# A nanobody against a *Leptotrichia wadei* short-chain dehydrogenase/reductase

Target, the short-chain dehydrogenase/reductase SDR: MYGDIKEQSLNKISDMLHLNVEALTLLSSLYVQDYHNEKDSQLINISSTGGYTIVPNVIIYCATKFYVNAFTEGLALELKQNNAQLKAKVLAPAATKTDFGNVATDKTDFDYDKSYSNYHTSEEMADFLIQLYESDKTVGYINRETFEFDLSDGFFQNAFSSKNNMKF

Starting nanobody (both chains are numbered sequentially): QVQLQESGGGLVQAGGSLRLSCAASGSDYTMDLVGWYRQAPGKQRELLASIRIEGTTKYADSVKDRFTISRDNAKNTVYLQINSLKPEDTAVYYCNSLSFLGEFFIVTYWGQGTQVTVSS

Nothing here was measured, and every structure and effect on binding is a model's prediction.

## CDR3 and the target's strand

Q: What does the CDR3 replacement L98W do to the starting nanobody?

A: Computed binding is about unchanged, so the starting sequence remains the working design, against which each mutant is compared. Leucine touches target L129, and the larger tryptophan also reaches target I44 and Y133. However, binder Y37 and N96 lose their hydrogen bonds to target E134 and Y133, which may cancel the gain.

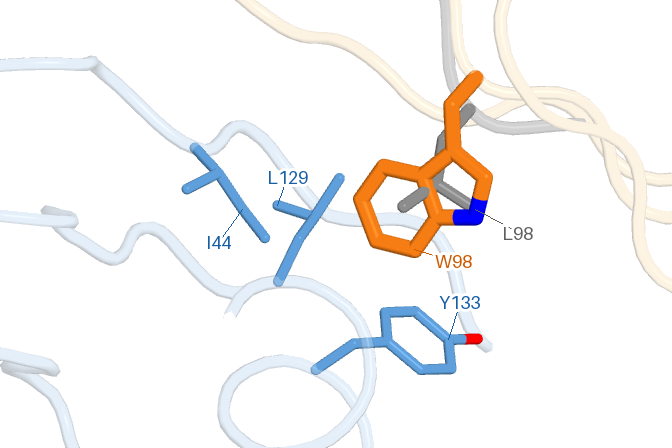
L98W near target I44, L129 and Y133, with the old side chain gray, the new one orange and target residues blue. Only one of the repeated predictions is pictured each time, with dashes for its possible hydrogen bonds; some don't hold up in repeat predictions, and the text doesn't count them.

Q: How does T108Y, further along CDR3, fare?

A: It is computed to be unfavorable. Threonine lies against target Q42 and Y133, hydrogen bonding to Q42's backbone and, through its own backbone, to target Y31. The mutant cannot be placed reliably, perhaps because a ring does not fit here.

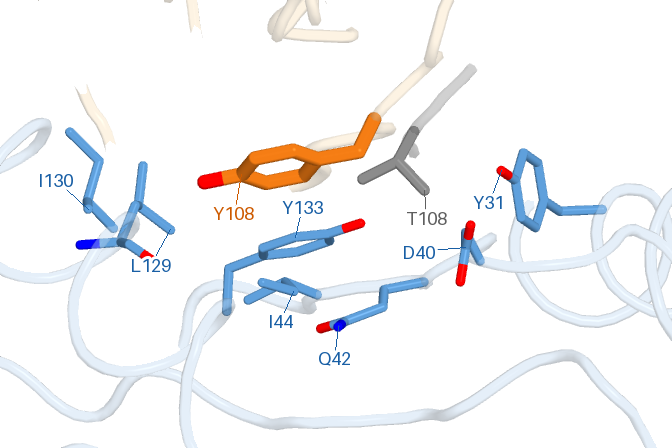
T108Y with target Y31, Q42 and Y133.

Q: What happens with I106L and V107L together in CDR3?

A: Predicted affinity decreases. Binder I106 pairs backbones with target I44 and nestles against I44, I46 and L129, while binder V107 touches target Y31. The mutant has no dependable binding geometry. Beta-branched residues suit strands, so losing both may unsettle the pairing, though neither replacement is tested alone.

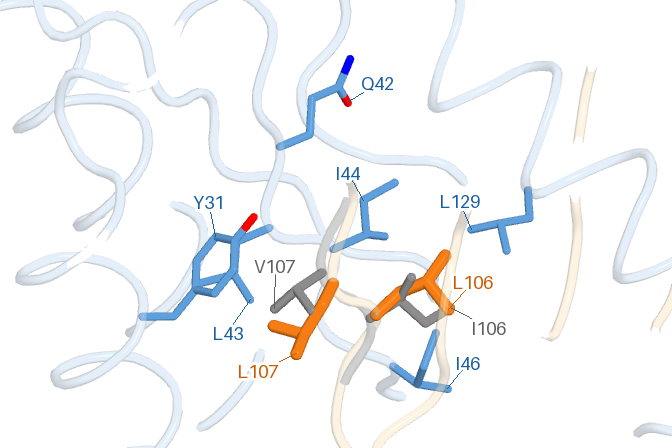
I106L and V107L with target Y31, I44, I46 and L129.

Q: And L98I, which only moves a branch point?

A: It is inferior by the score. Leucine rests on target L129, whereas the isoleucine mutant yields no trustworthy complex. Since tryptophan is tolerated, branching near the backbone may matter more than size.

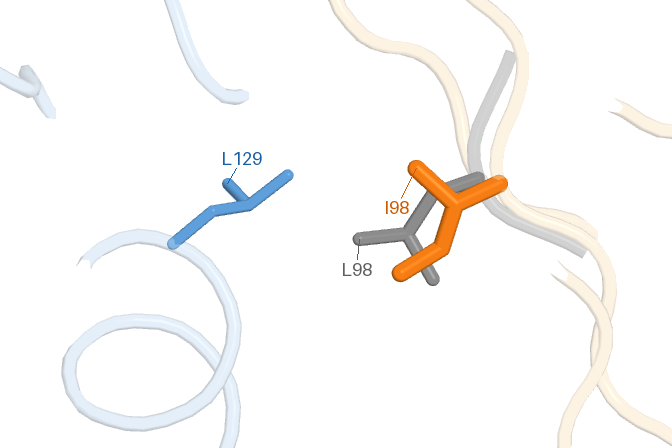
L98I beside target L129.

Q: Does adding a hydroxyl in CDR3 with F105Y matter?

A: Predicted affinity holds about level, and the working design stays. Phenylalanine contacts target L27, L43 and N45. Tyrosine keeps L27 and N45 but loses L43, and its hydroxyl finds no hydrogen bond on the target.

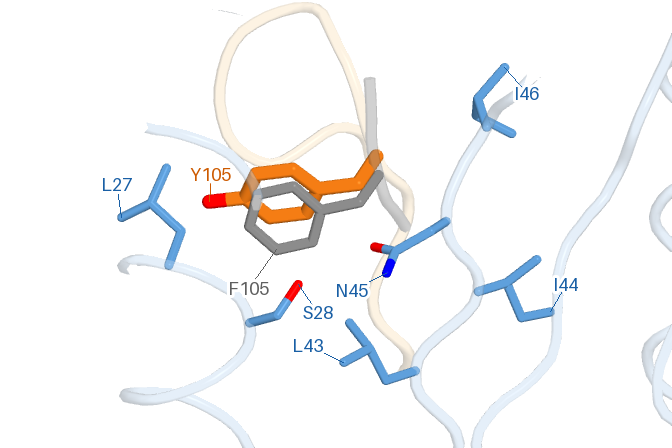
F105Y with target L27, L43 and N45.

Q: What about shrinking the neighboring residue with F104V?

A: The score hardly moves, and F104 is retained. Valine touches target L24 instead of L19, while the backbone hydrogen bond to target I46 survives. Binder F100 and F105 pick up contacts with target F100 and Y31, respectively. The ring appears dispensable.

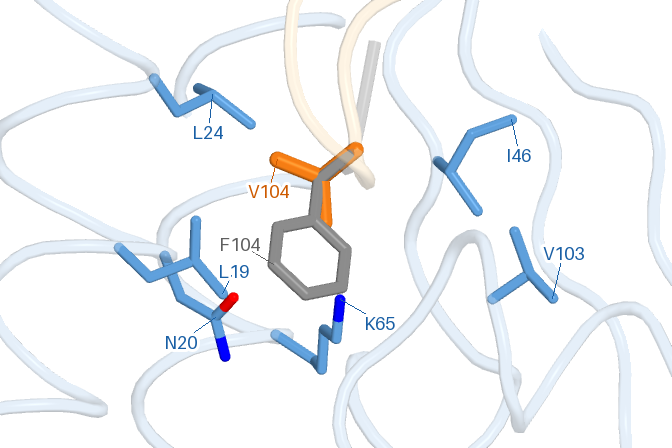
F104V with target L19, L24 and I46.

Q: How does the long, charged side chain of T108R perform?

A: Computed binding goes down. Threonine's fit against target Q42 and Y133 gives way to an uncertain placement of the nanobody. Arginine and tyrosine differ chemically but are both large, which points to limited room.

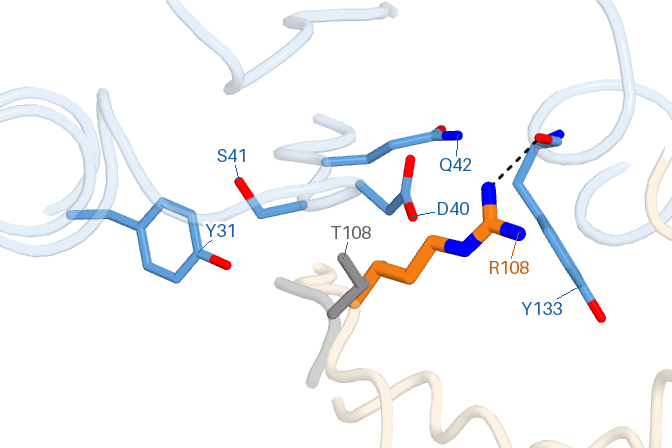
T108R with target Y31, Q42 and Y133.

## CDR2 and the helix at target S122

Q: What comes of R52K, which keeps a positive charge in CDR2?

A: It is predicted to diminish binding. Arginine leans on target S122 and hydrogen bonds to it, but with lysine no convincing complex emerges. Charge alone seems insufficient, and arginine's reach and flat guanidinium group may matter.

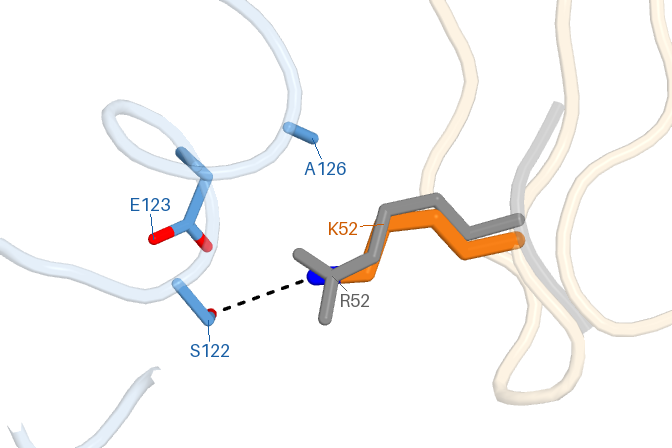
R52K with target S122, E123 and A126.

## CDR3 along target Q42 to I46

Q: What does a small polar residue do in F105T?

A: Predicted affinity increases sharply, and this mutant becomes the working design. Threonine gives up the ring's contact with target L27, keeps L43 and now hydrogen bonds to N45. Binder L101 takes over L27, and binder F104 settles against target I46. A strand-friendly side chain that satisfies the polar N45 while leaving room for its neighbors could explain the gain.

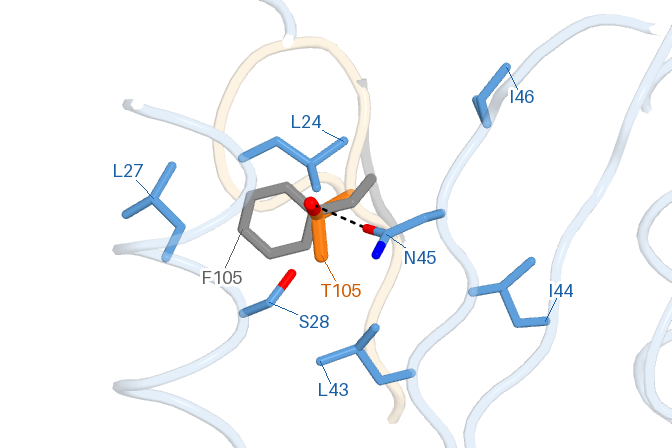
F105T with target L27, L43 and N45.

Q: What is the effect of removing a methyl group with T108S?

A: It is computed to be favorable and joins F105T in the working design. Serine keeps the hydrogen bonds to target Y31 and Q42 and the contact with Y133, shedding only the packing against Q42. Binder N96 now also rests against target Y133. Together with the tyrosine and arginine mutants, this suggests a cramped site suited to a small hydroxyl side chain.

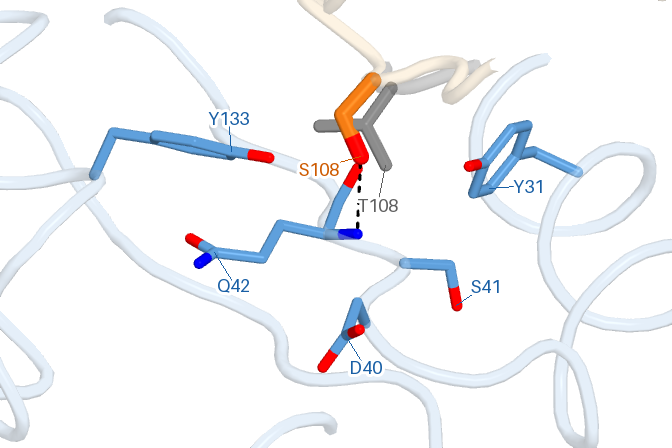
T108S with target Y31, Q42 and Y133.

Q: How does F104L behave in this new background?

A: Computed binding is essentially the same, so phenylalanine stays. Leucine keeps target L19 and the backbone bond to I46, but trades side-chain contact with I46 for N20. Binder L101 also reaches target Y31, with no net benefit.

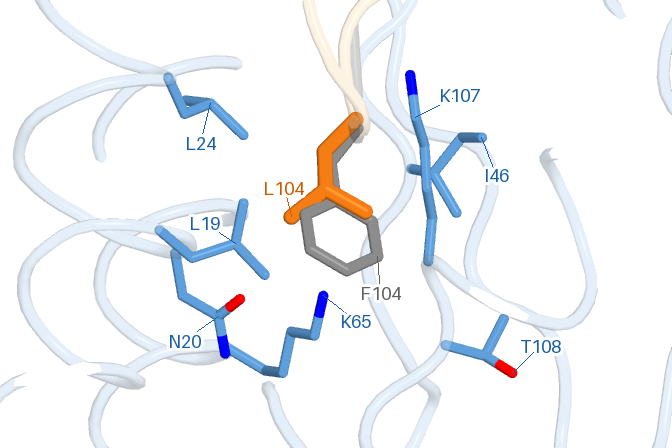
F104L with target L19, N20 and I46.

Q: And F104I?

A: It is roughly level by the score and is not adopted. Isoleucine shifts from target L19 and I46 to N20 and L24, and a backbone hydrogen bond between binder V2 and target Y35 disappears. The backbone bond to target I46 persists in every variant here, so it probably matters more than which hydrophobic side chain is present.

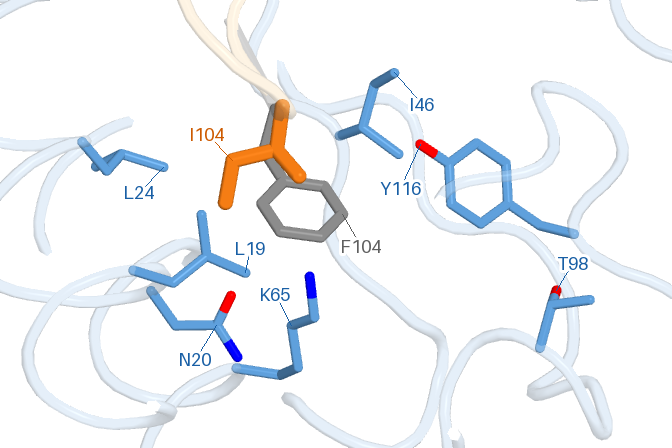
F104I with target L19, N20, L24 and I46.

Q: What follows from combining T105I and I106V?

A: Computed binding goes down. Isoleucine at 105 touches target L24, L27 and L43 but cannot hydrogen bond to N45, and binder L101 moves from target L27 to Y31. Valine at 106 preserves the contacts with target I44, I46 and L129. The missing hydroxyl is the likelier cause, although the pair does not isolate it.

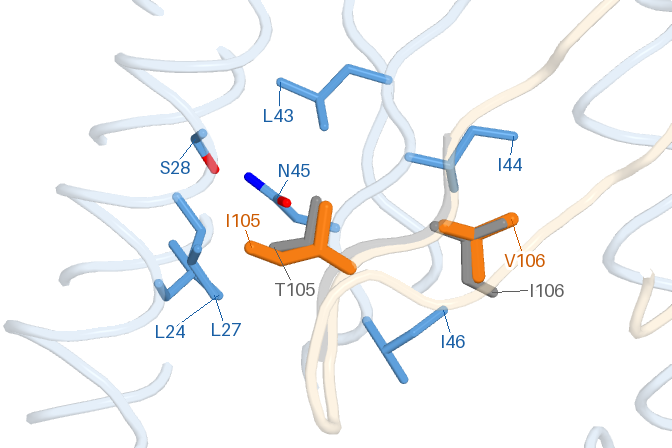
T105I and I106V with target L27, L43, N45 and I46.

## The flanking helices

Q: What if I106V is paired with N96M, at the base of CDR3?

A: The pair is predicted to boost binding, and both replacements enter the working design. Methionine gives up asparagine's hydrogen bond to target Y133 but still lies against it, a natural fit for a flexible nonpolar chain. Valine again preserves its predecessor's contacts. Binder L33 gains target A126 and binder L101 gains target Y31, while binder L98 leaves target L129. Neither replacement can be credited alone.

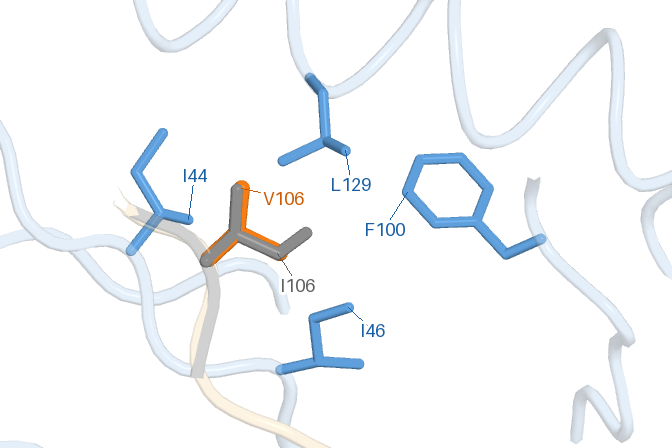
I106V with target I44, I46 and L129.

Q: How do two tyrosines, R52Y in CDR2 and M96Y in CDR3, compare?

A: The mutant is far inferior by the score. Binder R52 now lies along target S122, E123 and A126. Tyrosine loses the acidic E123 and removes the positive charge beside it. At 96, methionine's close contact with target Y133 becomes a mere brush with I130 and Y133. Either change, or both, could be responsible.

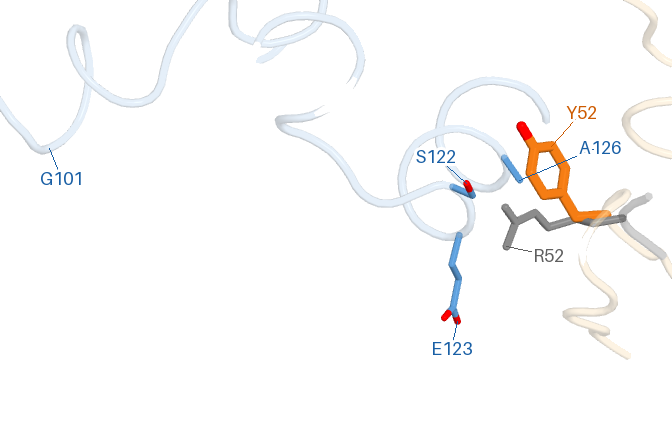
R52Y with target S122, E123 and A126.

Q: What do L101M and F104L do together in CDR3?

A: Predicted affinity barely changes, and neither is kept. Methionine covers target L27 and Y31 just as leucine does. Leucine at 104 swaps packing on target L19 and I46 for N20 but retains the backbone bond. Both sites appear to accept alternative hydrophobic shapes.

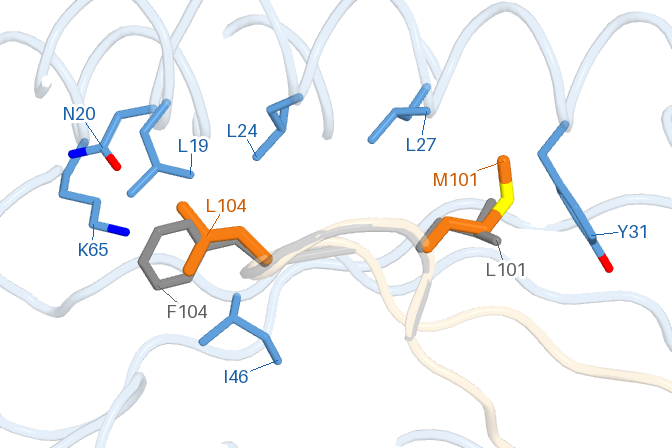
L101M and F104L with target L19, N20, L27, Y31 and I46.

Q: What about aromatic rings in CDR3 through V107Y and S108W?

A: They are computed to be strongly unfavorable. Binder V107 sits against target Y31 and L43, and binder S108 hydrogen bonds to target Y31 and Q42. The mutant has no credible docked arrangement. Crowding at 108 would match the other large residues tried there, but V107Y may contribute too.

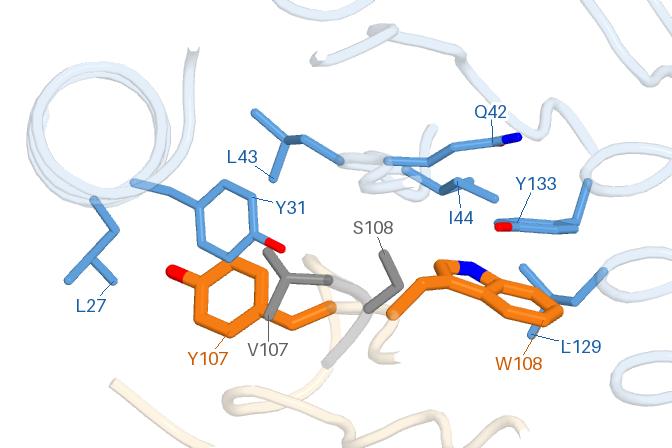
V107Y and S108W with target Y31, Q42, L43 and Y133.

Q: What does the CDR1 replacement D32L bring?

A: Predicted affinity decreases, so D32 stays. Aspartate has no lasting contact with the target, while leucine reaches target L129. Meanwhile, binder L33 loses target I130 and binder Y109 loses target Y31. The new contact may come at the cost of how the rest of the nanobody sits.

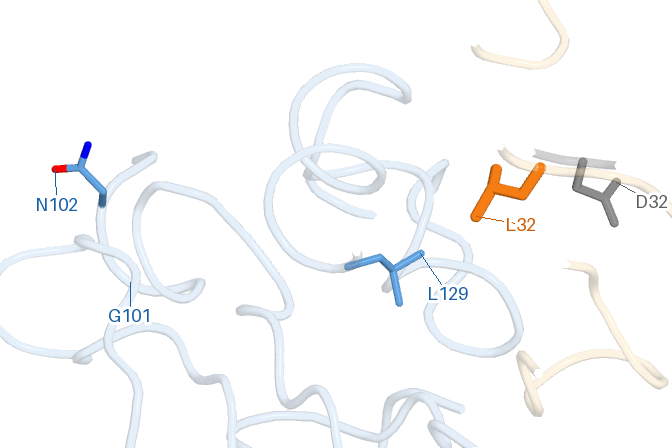
D32L beside target L129.

## What this target wants

The best design carries N96M, F105T, I106V and T108S, and is far superior to the start by the score, with a confidently modelled interface.

Final nanobody: QVQLQESGGGLVQAGGSLRLSCAASGSDYTMDLVGWYRQAPGKQRELLASIRIEGTTKYADSVKDRFTISRDNAKNTVYLQINSLKPEDTAVYYCMSLSFLGEFTVVSYWGQGTQVTVSS

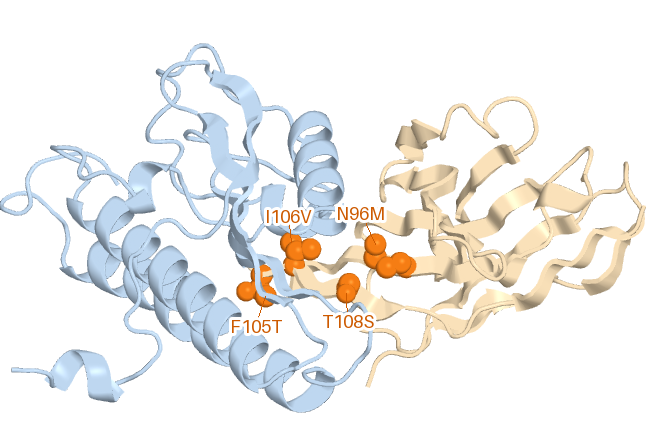
The final complex, with the target pale blue, the binder pale orange and side chains that differ from the start as orange spheres.

The predictions favor a CDR3 that runs alongside the target's strand, with binder positions 104, 106 and 108 pairing backbones with target I46, I44 and Q42. Small hydroxyl side chains do best at 105, where threonine bonds to target N45, and at 108, where serine fits beside target Q42 and Y133. Compact, beta-branched hydrophobic residues suit 106 and 107, while 104 accepts several hydrophobic shapes.

Around that strand, the favored design places binder L101 on target L27 and Y31, and binder M96 and L98 on target Y133. It keeps arginine at 52, along with polar contacts that no replacement tests: binder K58 with target E123 and D127, binder R45 with target D40, binder Y37 with target E134, and binder W110 with target D40 and Y133.

The predictions argue against bulk at 108, isoleucine at 98, lysine at 52 and leucine at 32. They also disfavor, as pairs, leucines at 106 and 107, tyrosines at 52 and 96, and T105I with I106V. On this surface, computed binding seems to reward a well-seated strand more than larger side chains.